The starting design was a 65-residue minibinder of three helices, set against a phage tail assembly protein from Alteromonadales, possibly just one domain of it.

Target: MNQKNTSLITMVRAAVELDYPIKRGDKEIKTIELRKPRAGEMRGLSLTDVLQMEFNALNRLLPRITNPALTEAEIMNLDPADLLQIGSEVTSFLLSKKMRGEMNEDVYQSS

Starting binder: NEVRRLLRRAIRLAERYPSGRGRIRRAVKRAVKIVASSKDSDERELFIAIAAARFVIRFLERADQ

Here is the predicted structure of the unmutated complex.
């Protein structure tokens, strides 16, 4: 396997283990897979709101990027600690050196 | 990282002790100021920590309503 490709795949996908699994009838979702949002998944959303983990932005984004795909109702019922962990992974995806120019909070450590 | 684990614990404490949510919110706000003034070398982790802390503060403010 190309080491470069493996690193890219790891950086664009993350598994999150839920402290409070989501129940779907007889099934439980204990782990969700997040993928890095693409431009299509960001449609109608403010990048700033997503990066700052605004609840309404996350509620609209997460159905588009989770596997299994979660509903907005399920996301609204997530434990806040689980939602925080998920939002932190999403923010981490979006903060690449190449992609962060617009949303840097003001100053890099080096100028 | 450590800061994010602390913030998750703050949420859980606030869920278990609703009467303490105001105190927890003020402690989180104080911690955010300390982290923001830190010369921690990892800009990405600092950004994520601040965003996470703001999430916690918003959660605690909403729960107080």
């Amino acid at each position: 396997m190309n080491q470069k490709n493996t690193s890219l795949i790891t950086m664009v996908r993350a598994a999150v283990e839920l402290d409070y699994p989501i129940k779907r009838g007889d099934k439980e979702i204990k782990t969700i897979e997040l993928r890095k949002p693409r431009a299509g998944e960001m449609r109608g959303l403010s990048l700033t709101d997503v990066l700052q983990m605004e609840f309404n932005a996350l509620n609209r984004l997460l159905p588009r990027i989770t596997n299994p795909a979660l509903t907005e109702a399920e996301i609204m019922n997530l434990d806040p600690a689980d939602l925080l962990q998920i939002g932190s992974e999403v923010t981490s995806f979006l903060l690449s050196k190449k992609m962060r120019g617009e949303m840097n909070e003001d100053v890099y450590q080096s100028s | 990282n450590e800061v994010r684990r602390l913030l998750r614990r703050a949420i859980r404490l606030a869920e278990r002790y609703p009467s303490g949510r105001g105190r927890i919110r003020r402690a989180v706000k104080r911690a955010v100021k300390i982290v923001a003034s830190s010369k921690d070398s990892d800009e990405r982790e600092l950004f994520i920590a601040i965003a996470a802390a703001r999430f916690v503060i918003r959660f605690l403010e909403r729960a107080d309503q």

All the structures and binding effects described here were computed, and none was measured in a laboratory.

The binder sat on its first and third helices. On helix 1, R8 and R12 formed salt bridges with target D19, R8 hydrogen-bonded to target Q85, and I11 lay against target P80, A81 and L84. E15 was close to the like charge of target D79.

Helix 3 supplied a hydrophobic stripe. F47 and I48 covered the target's L51, S88, T91, S92 and L95, while F55 and F59 covered its M53, P80, L83 and L84. Arginines flanked the stripe: R44 hydrogen-bonded to target S92, and R58 held target E54 and the nearby backbone.

## Variant 1: the start of helix 3

With R44E/F47R on the binder, predicted affinity fell far below that of the starting design. R44 had touched target S92 and L95, and F47 had rested on target L51, T91 and L95. The variant had no reliable pose. Reversing one charge and placing another on a greasy patch probably disrupted this end of the interface.

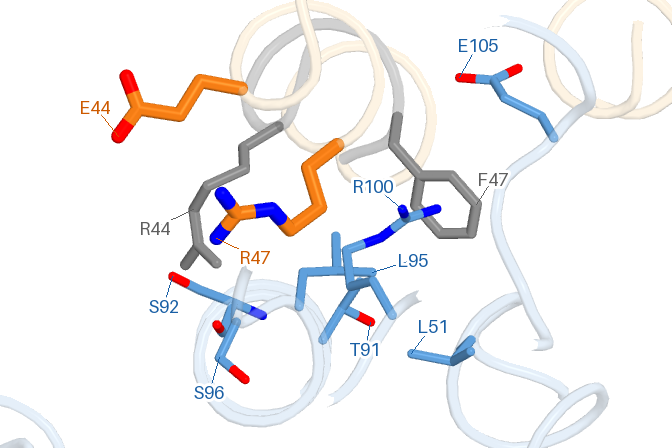
R44E/F47R overlaid on the earlier pose near target L51, T91, S92 and L95, with old side chains gray, new ones orange and target residues blue. These views use one predicted model apiece and draw its polar contacts as dashes; the text counts only contacts that most of the models share.

## Variant 2: helices 2 and 3

With A27L/L46R/V56A in place, predicted binding was much weaker than for the running best, still the starting design. No convincing complex emerged. A27 and L46 had made no steady contact, and V56 only grazed target L84, so the contacts do not explain the loss.

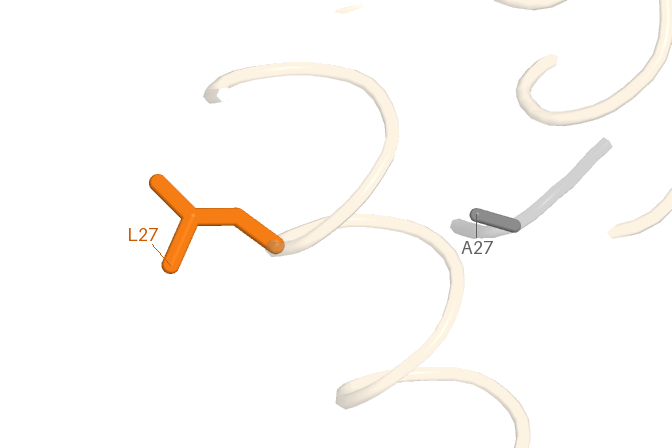
A27L overlaid on the earlier pose, with no target residue close enough to draw.

## Variant 3: helices 1 and 3

The R8F/E43V/I50H variant looked like a far worse binder in the prediction, and its placement was uncertain. Phenylalanine could not reproduce R8's polar bonds to target D19 and Q85. E43 and I50 had no steady target partners, though histidine at 50 may have unsettled the binder's own packing.

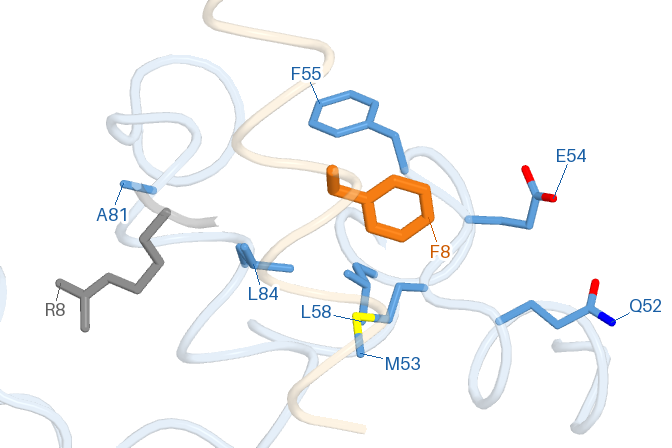
R8F overlaid on the earlier pose, with target Q52, M53, E54, F55 and L84.

## Variant 4: along helix 3

When F47L/A52S/R58K was introduced, the modelled complex was much weaker, with no dependable pose. These mild-looking mutations removed the ring on target L51, T91 and L95, put a hydroxyl near target M53 and L84, and replaced the arginine that bonded to the backbone of target Q52 and M53. Their costs may have added up.

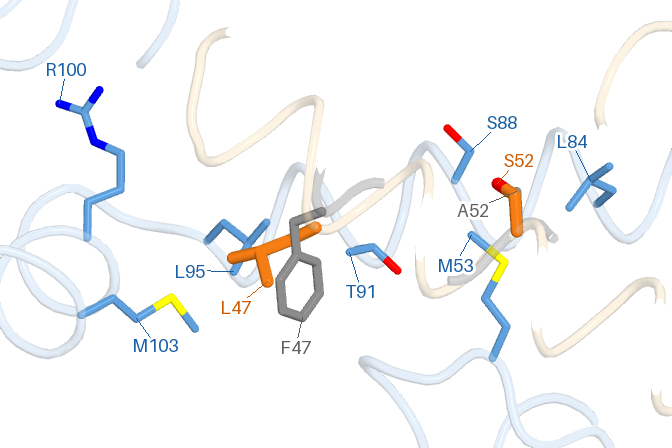
F47L/A52S near target M53, L84, T91 and L95.

## Variant 5: two prolines and a leucine

R23P/A27L/E43P raised predicted affinity above the running best. None of these positions had been in steady contact. Now P23 lay on target P80, L27 covered target P80 and L84, and P43 brushed target M103.

The pose shifted to bring helix 2 into the interface. R26 gained a salt bridge to target D79 and both packed against and hydrogen-bonded to target Y20. Helix 1 gave up its salt bridges to target D19 and its contact with target P80.

The new hydrophobic cover plausibly helped, but A27L had also been in variant 2, so the gain belongs to the combination. All three mutations were carried forward.

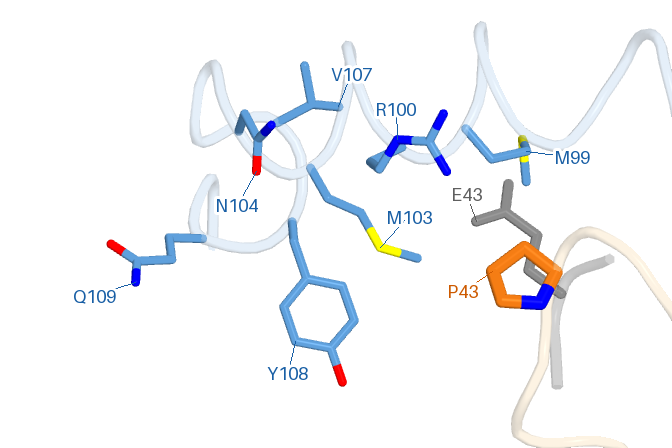
E43P near target M103, N104 and Y108.

## Variant 6: the middle of helix 2

With R26K/L27V/A31D in place, predicted binding was far weaker than for the new running best, and no clear pose remained. The mutations shortened the side chains facing target Y20, D79 and P80 and put an acid beside target L84. Burying a charge against leucine would be costly, which may explain the size of the drop.

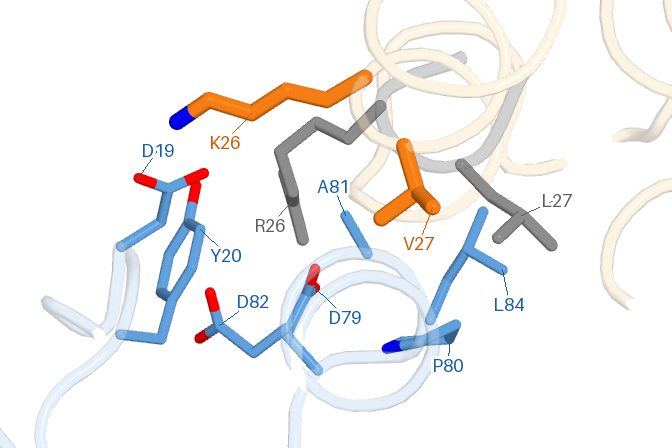
L27V/R26K overlaid on the earlier pose near target Y20, D79, P80 and L84.

## Variant 7: positions 30 and 51

The R30L/A51K variant was predicted to be a much worse binder and could not be placed with confidence. In the shifted pose, R30 had formed a salt bridge with target D19, hydrogen-bonded to target Q85 and the A81 backbone, and leaned on target L84. Leucine could offer only the packing. Lysine may also have crowded the spot where A51 met target Q52.

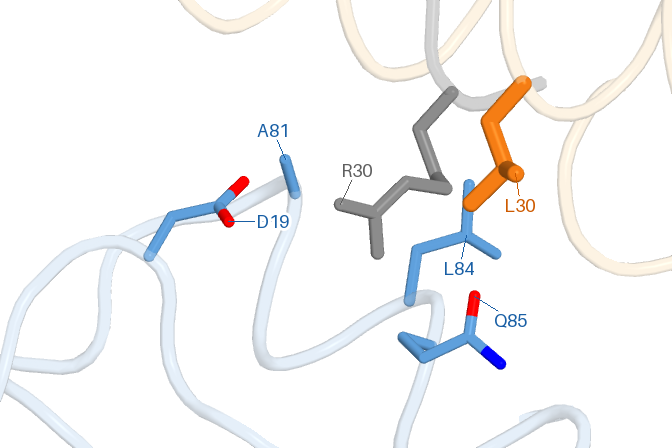
R30L overlaid on the earlier pose near target D19, A81, L84 and Q85.

## Variant 8: three smaller side chains

When R26K/R44A/F47S was introduced, the modelled complex was weaker. K26 turned toward target D19 and A81, leaving the arginine's partners Y20 and D79. A44 kept target L95 but lost S96, and S47 merely skimmed L95 where phenylalanine had covered the hydrophobic patch. A regained salt bridge between R58 and target E54 evidently did not compensate.

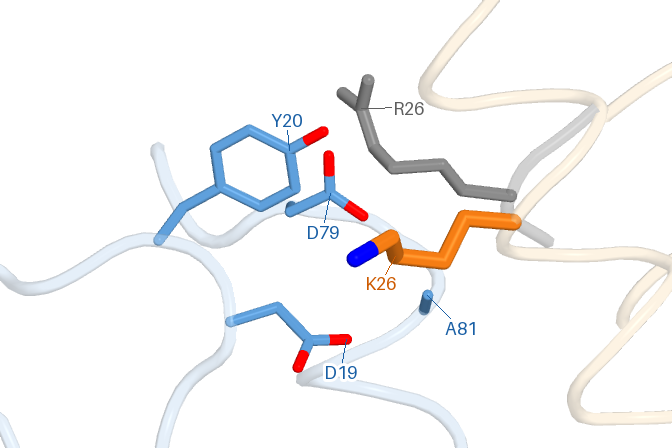
R26K near target D19, Y20, D79 and A81.

## Variant 9: a valine and two rings

L27V/I34F/R62Y lowered predicted affinity relative to the running best. V27 still met target P80 and L84 and added A81, while F34 reached target S88 as well as L84. Y62, however, hardly met target F55, which R62 had lain against. That loss may have mattered, but the contacts give no clear explanation.

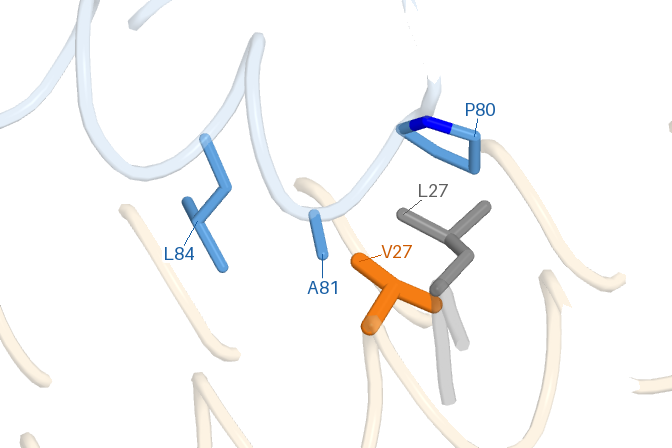
L27V near target P80, A81 and L84.

## Variant 10: positions 30, 44 and 52

With R30N/R44T/A52Y in place, predicted binding was far weaker, and the binder found no settled position. Asparagine lacked the charge and reach R30 had used at target D19, and threonine was much shorter than the arginine lying along target L95 and S96. A52 had sat directly against target L84, probably leaving little room for tyrosine.

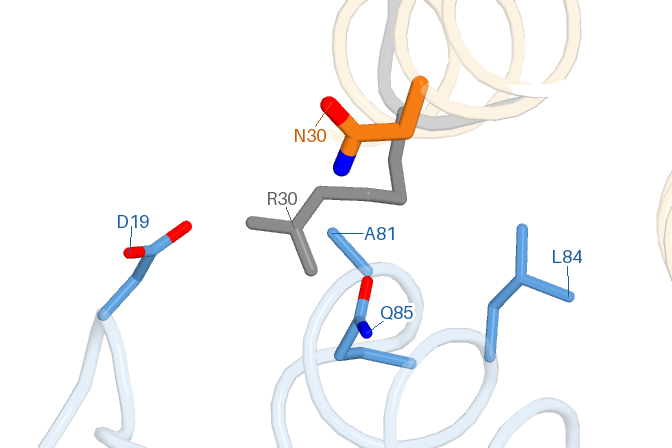
R30N overlaid on the earlier pose near target D19, A81, L84 and Q85.

## Variant 11: a loop and helix 3

The R21N/F59Y variant looked like a better binder than the running best in the prediction. Loop position 21 made no steady contact with either side chain. Y59 kept the phenylalanine's contact with target P80 and added target F55, which R58 now also lay against. Tyrosine may suit this spot by packing its ring while its hydroxyl faces water, though its effect was not isolated. Both mutations were kept.

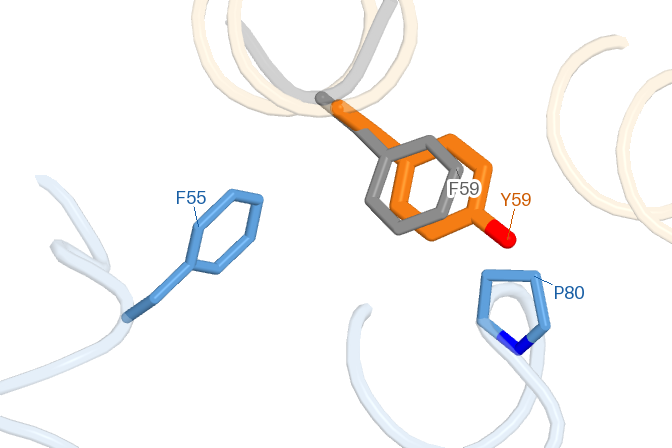
F59Y near target F55 and P80.

## Variant 12: aromatics and charges

When R26W/R30Y/F55E was introduced, the modelled complex was much weaker and had no trustworthy pose. The aromatic rings removed the positive charges paired with target D79 and D19. Glutamate replaced the binder's F55, which had nestled among the target's M53, F55, L83 and L84. Both the acidic edge and the hydrophobic centre probably lost suitable partners.

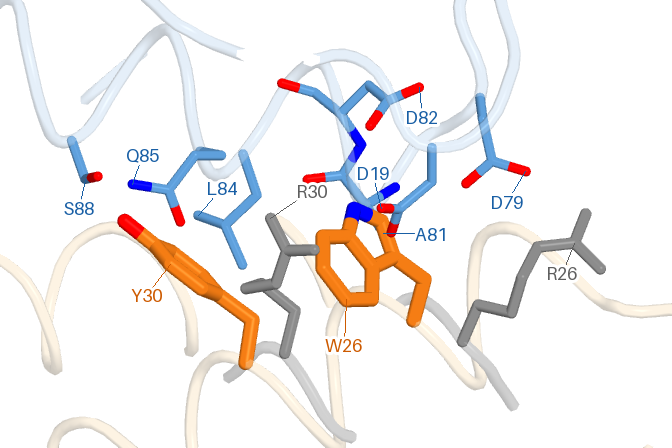
R30Y/R26W overlaid on the earlier pose near target D19, D79, L84 and Q85.

## Variant 13: positions 30, 53 and 60

R30K/A53L/L60I increased predicted affinity over the running best. K30 kept the salt bridge to target D19 and lay along target A81, L84 and Q85, without the arginine's hydrogen bonds. R58 lost its contact with target F55. Positions 53 and 60 had no steady target contact before or after. The contacts do not explain the gain, though better packing within the binder is possible. All three mutations were carried forward.

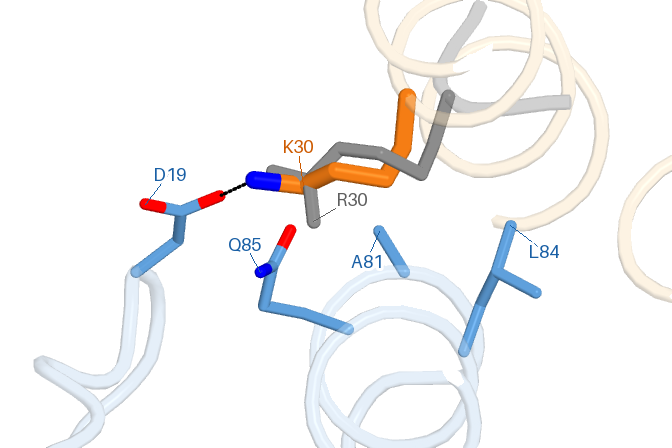
R30K near target D19, A81, L84 and Q85.

## Variant 14: two phenylalanines

With L27F/A51F in place, predicted binding was far weaker than for the running best, and the pose became unreliable. L27 had fitted against target P80 and L84, while A51 sat just within reach of target L51, Q52 and M53. One or both rings may have been too bulky to let the helices sit down.

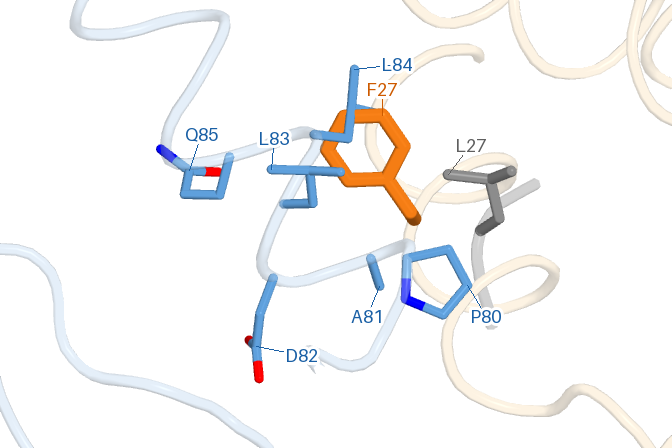
L27F overlaid on the earlier pose near target P80, A81 and L84.

## Variant 15: two arginine sites

The R26Q/R58K variant was predicted to be a worse binder. Neutral Q26 lost the salt bridge to target D79 and only brushed target Y20 and A81. K58 lost the hydrogen bonds to the backbone of target Q52 and M53, and P23 came away from target P80. Arginine's broad, charged tip seems useful here, since it can bridge neighbouring acceptors and lie against a ring.

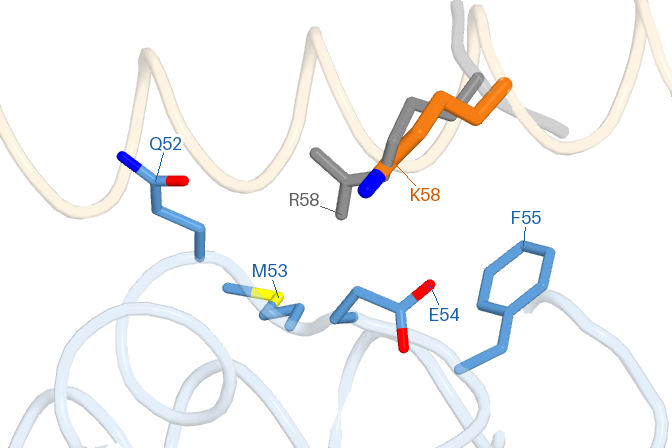
R58K near target Q52, M53 and E54.

## Variant 16: two isoleucine sites

When I34F/I48L was introduced, the modelled complex was weaker. F34 again added target S88 to its contact with L84. L48 kept target S88 and T91 but lost S92 and L95, suggesting that isoleucine's branching fitted this surface better. I34F had also been in the weaker variant 9, so it may share the blame.

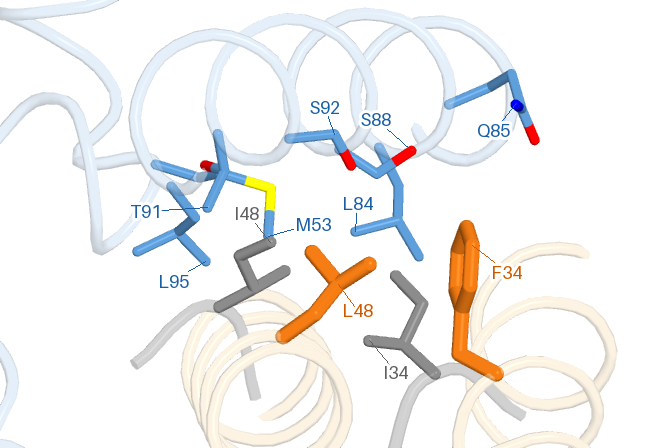
I48L/I34F near target L84, S88, T91, S92 and L95.

## Variant 17: positions 43, 47 and 54

P43E/F47L/R54K reduced predicted affinity relative to the running best. L47 held target L95 but lost L51 and T91, the likeliest cause given that every variant replacing F47 fared worse. E43 only grazed target N104 and Y108, where proline had no steady contact, and position 54 stayed in light contact with target Q52.

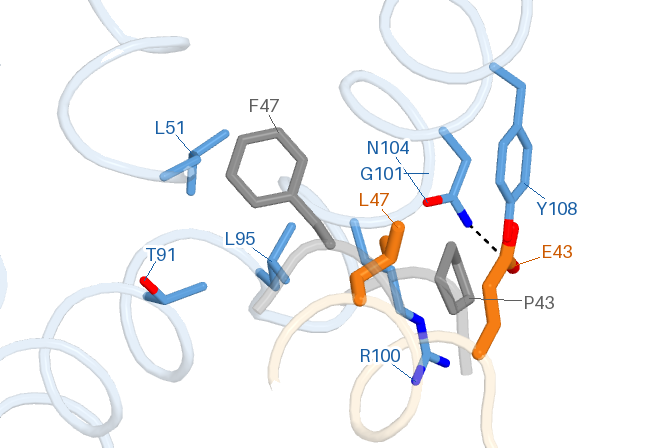
F47L/P43E near target L51, T91, L95, N104 and Y108.

## Variant 18: positions 44 and 64

With R44K/D64L in place, predicted binding was about the same as for the running best. K44 kept the contact with target L95, added target M99 and hydrogen-bonded to target S92. Position 64 stayed clear of the interface. Lysine appeared to be an adequate substitute at 44, but neither mutation was kept.

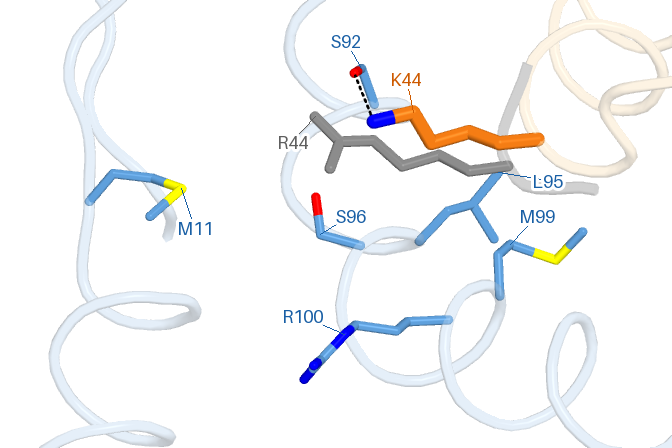
R44K near target S92, L95 and M99.

## What the predictions favor

The best design was variant 13, which carried R21N/R23P/A27L/R30K/E43P/A53L/F59Y/L60I. It was predicted to bind far better than the starting design, with a confidently modelled interface built on helices 2 and 3.

Final binder: NEVRRLLRRAIRLAERYPSGNGPIRRLVKKAVKIVASSKDSDPRELFIAIAALRFVIRYIERADQ

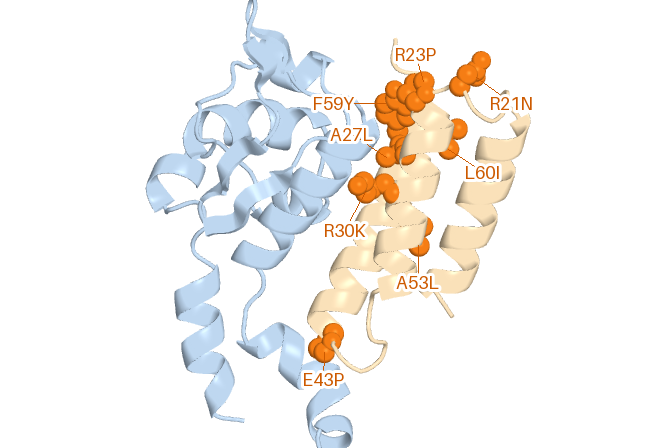
The final complex, with the target pale blue, the binder pale orange and side chains that differ from the start as orange spheres.

The predictions favor close hydrophobic cover over target P80 and L84, supplied by the binder's P23, L27, I34, A52 and F55. Beside these, Y59 and R62 lie against the target's F55. The patch around target T91 and L95 appears to want phenylalanine at 47, isoleucine at 48 and a long basic residue at 44.

At the edges, they favor positive charges with reach: arginine at 26 for target Y20 and D79, lysine or arginine at 30 for target D19, and arginine at 58 for the backbone of target Q52 and M53.

Because mutations came in groups, the warnings are inferences. The predictions argue against placing charges on the hydrophobic patches, shrinking F47, neutralizing 26 or 30, and putting aromatic rings at 27 or 34 or bulky side chains at the snug alanines 51 and 52.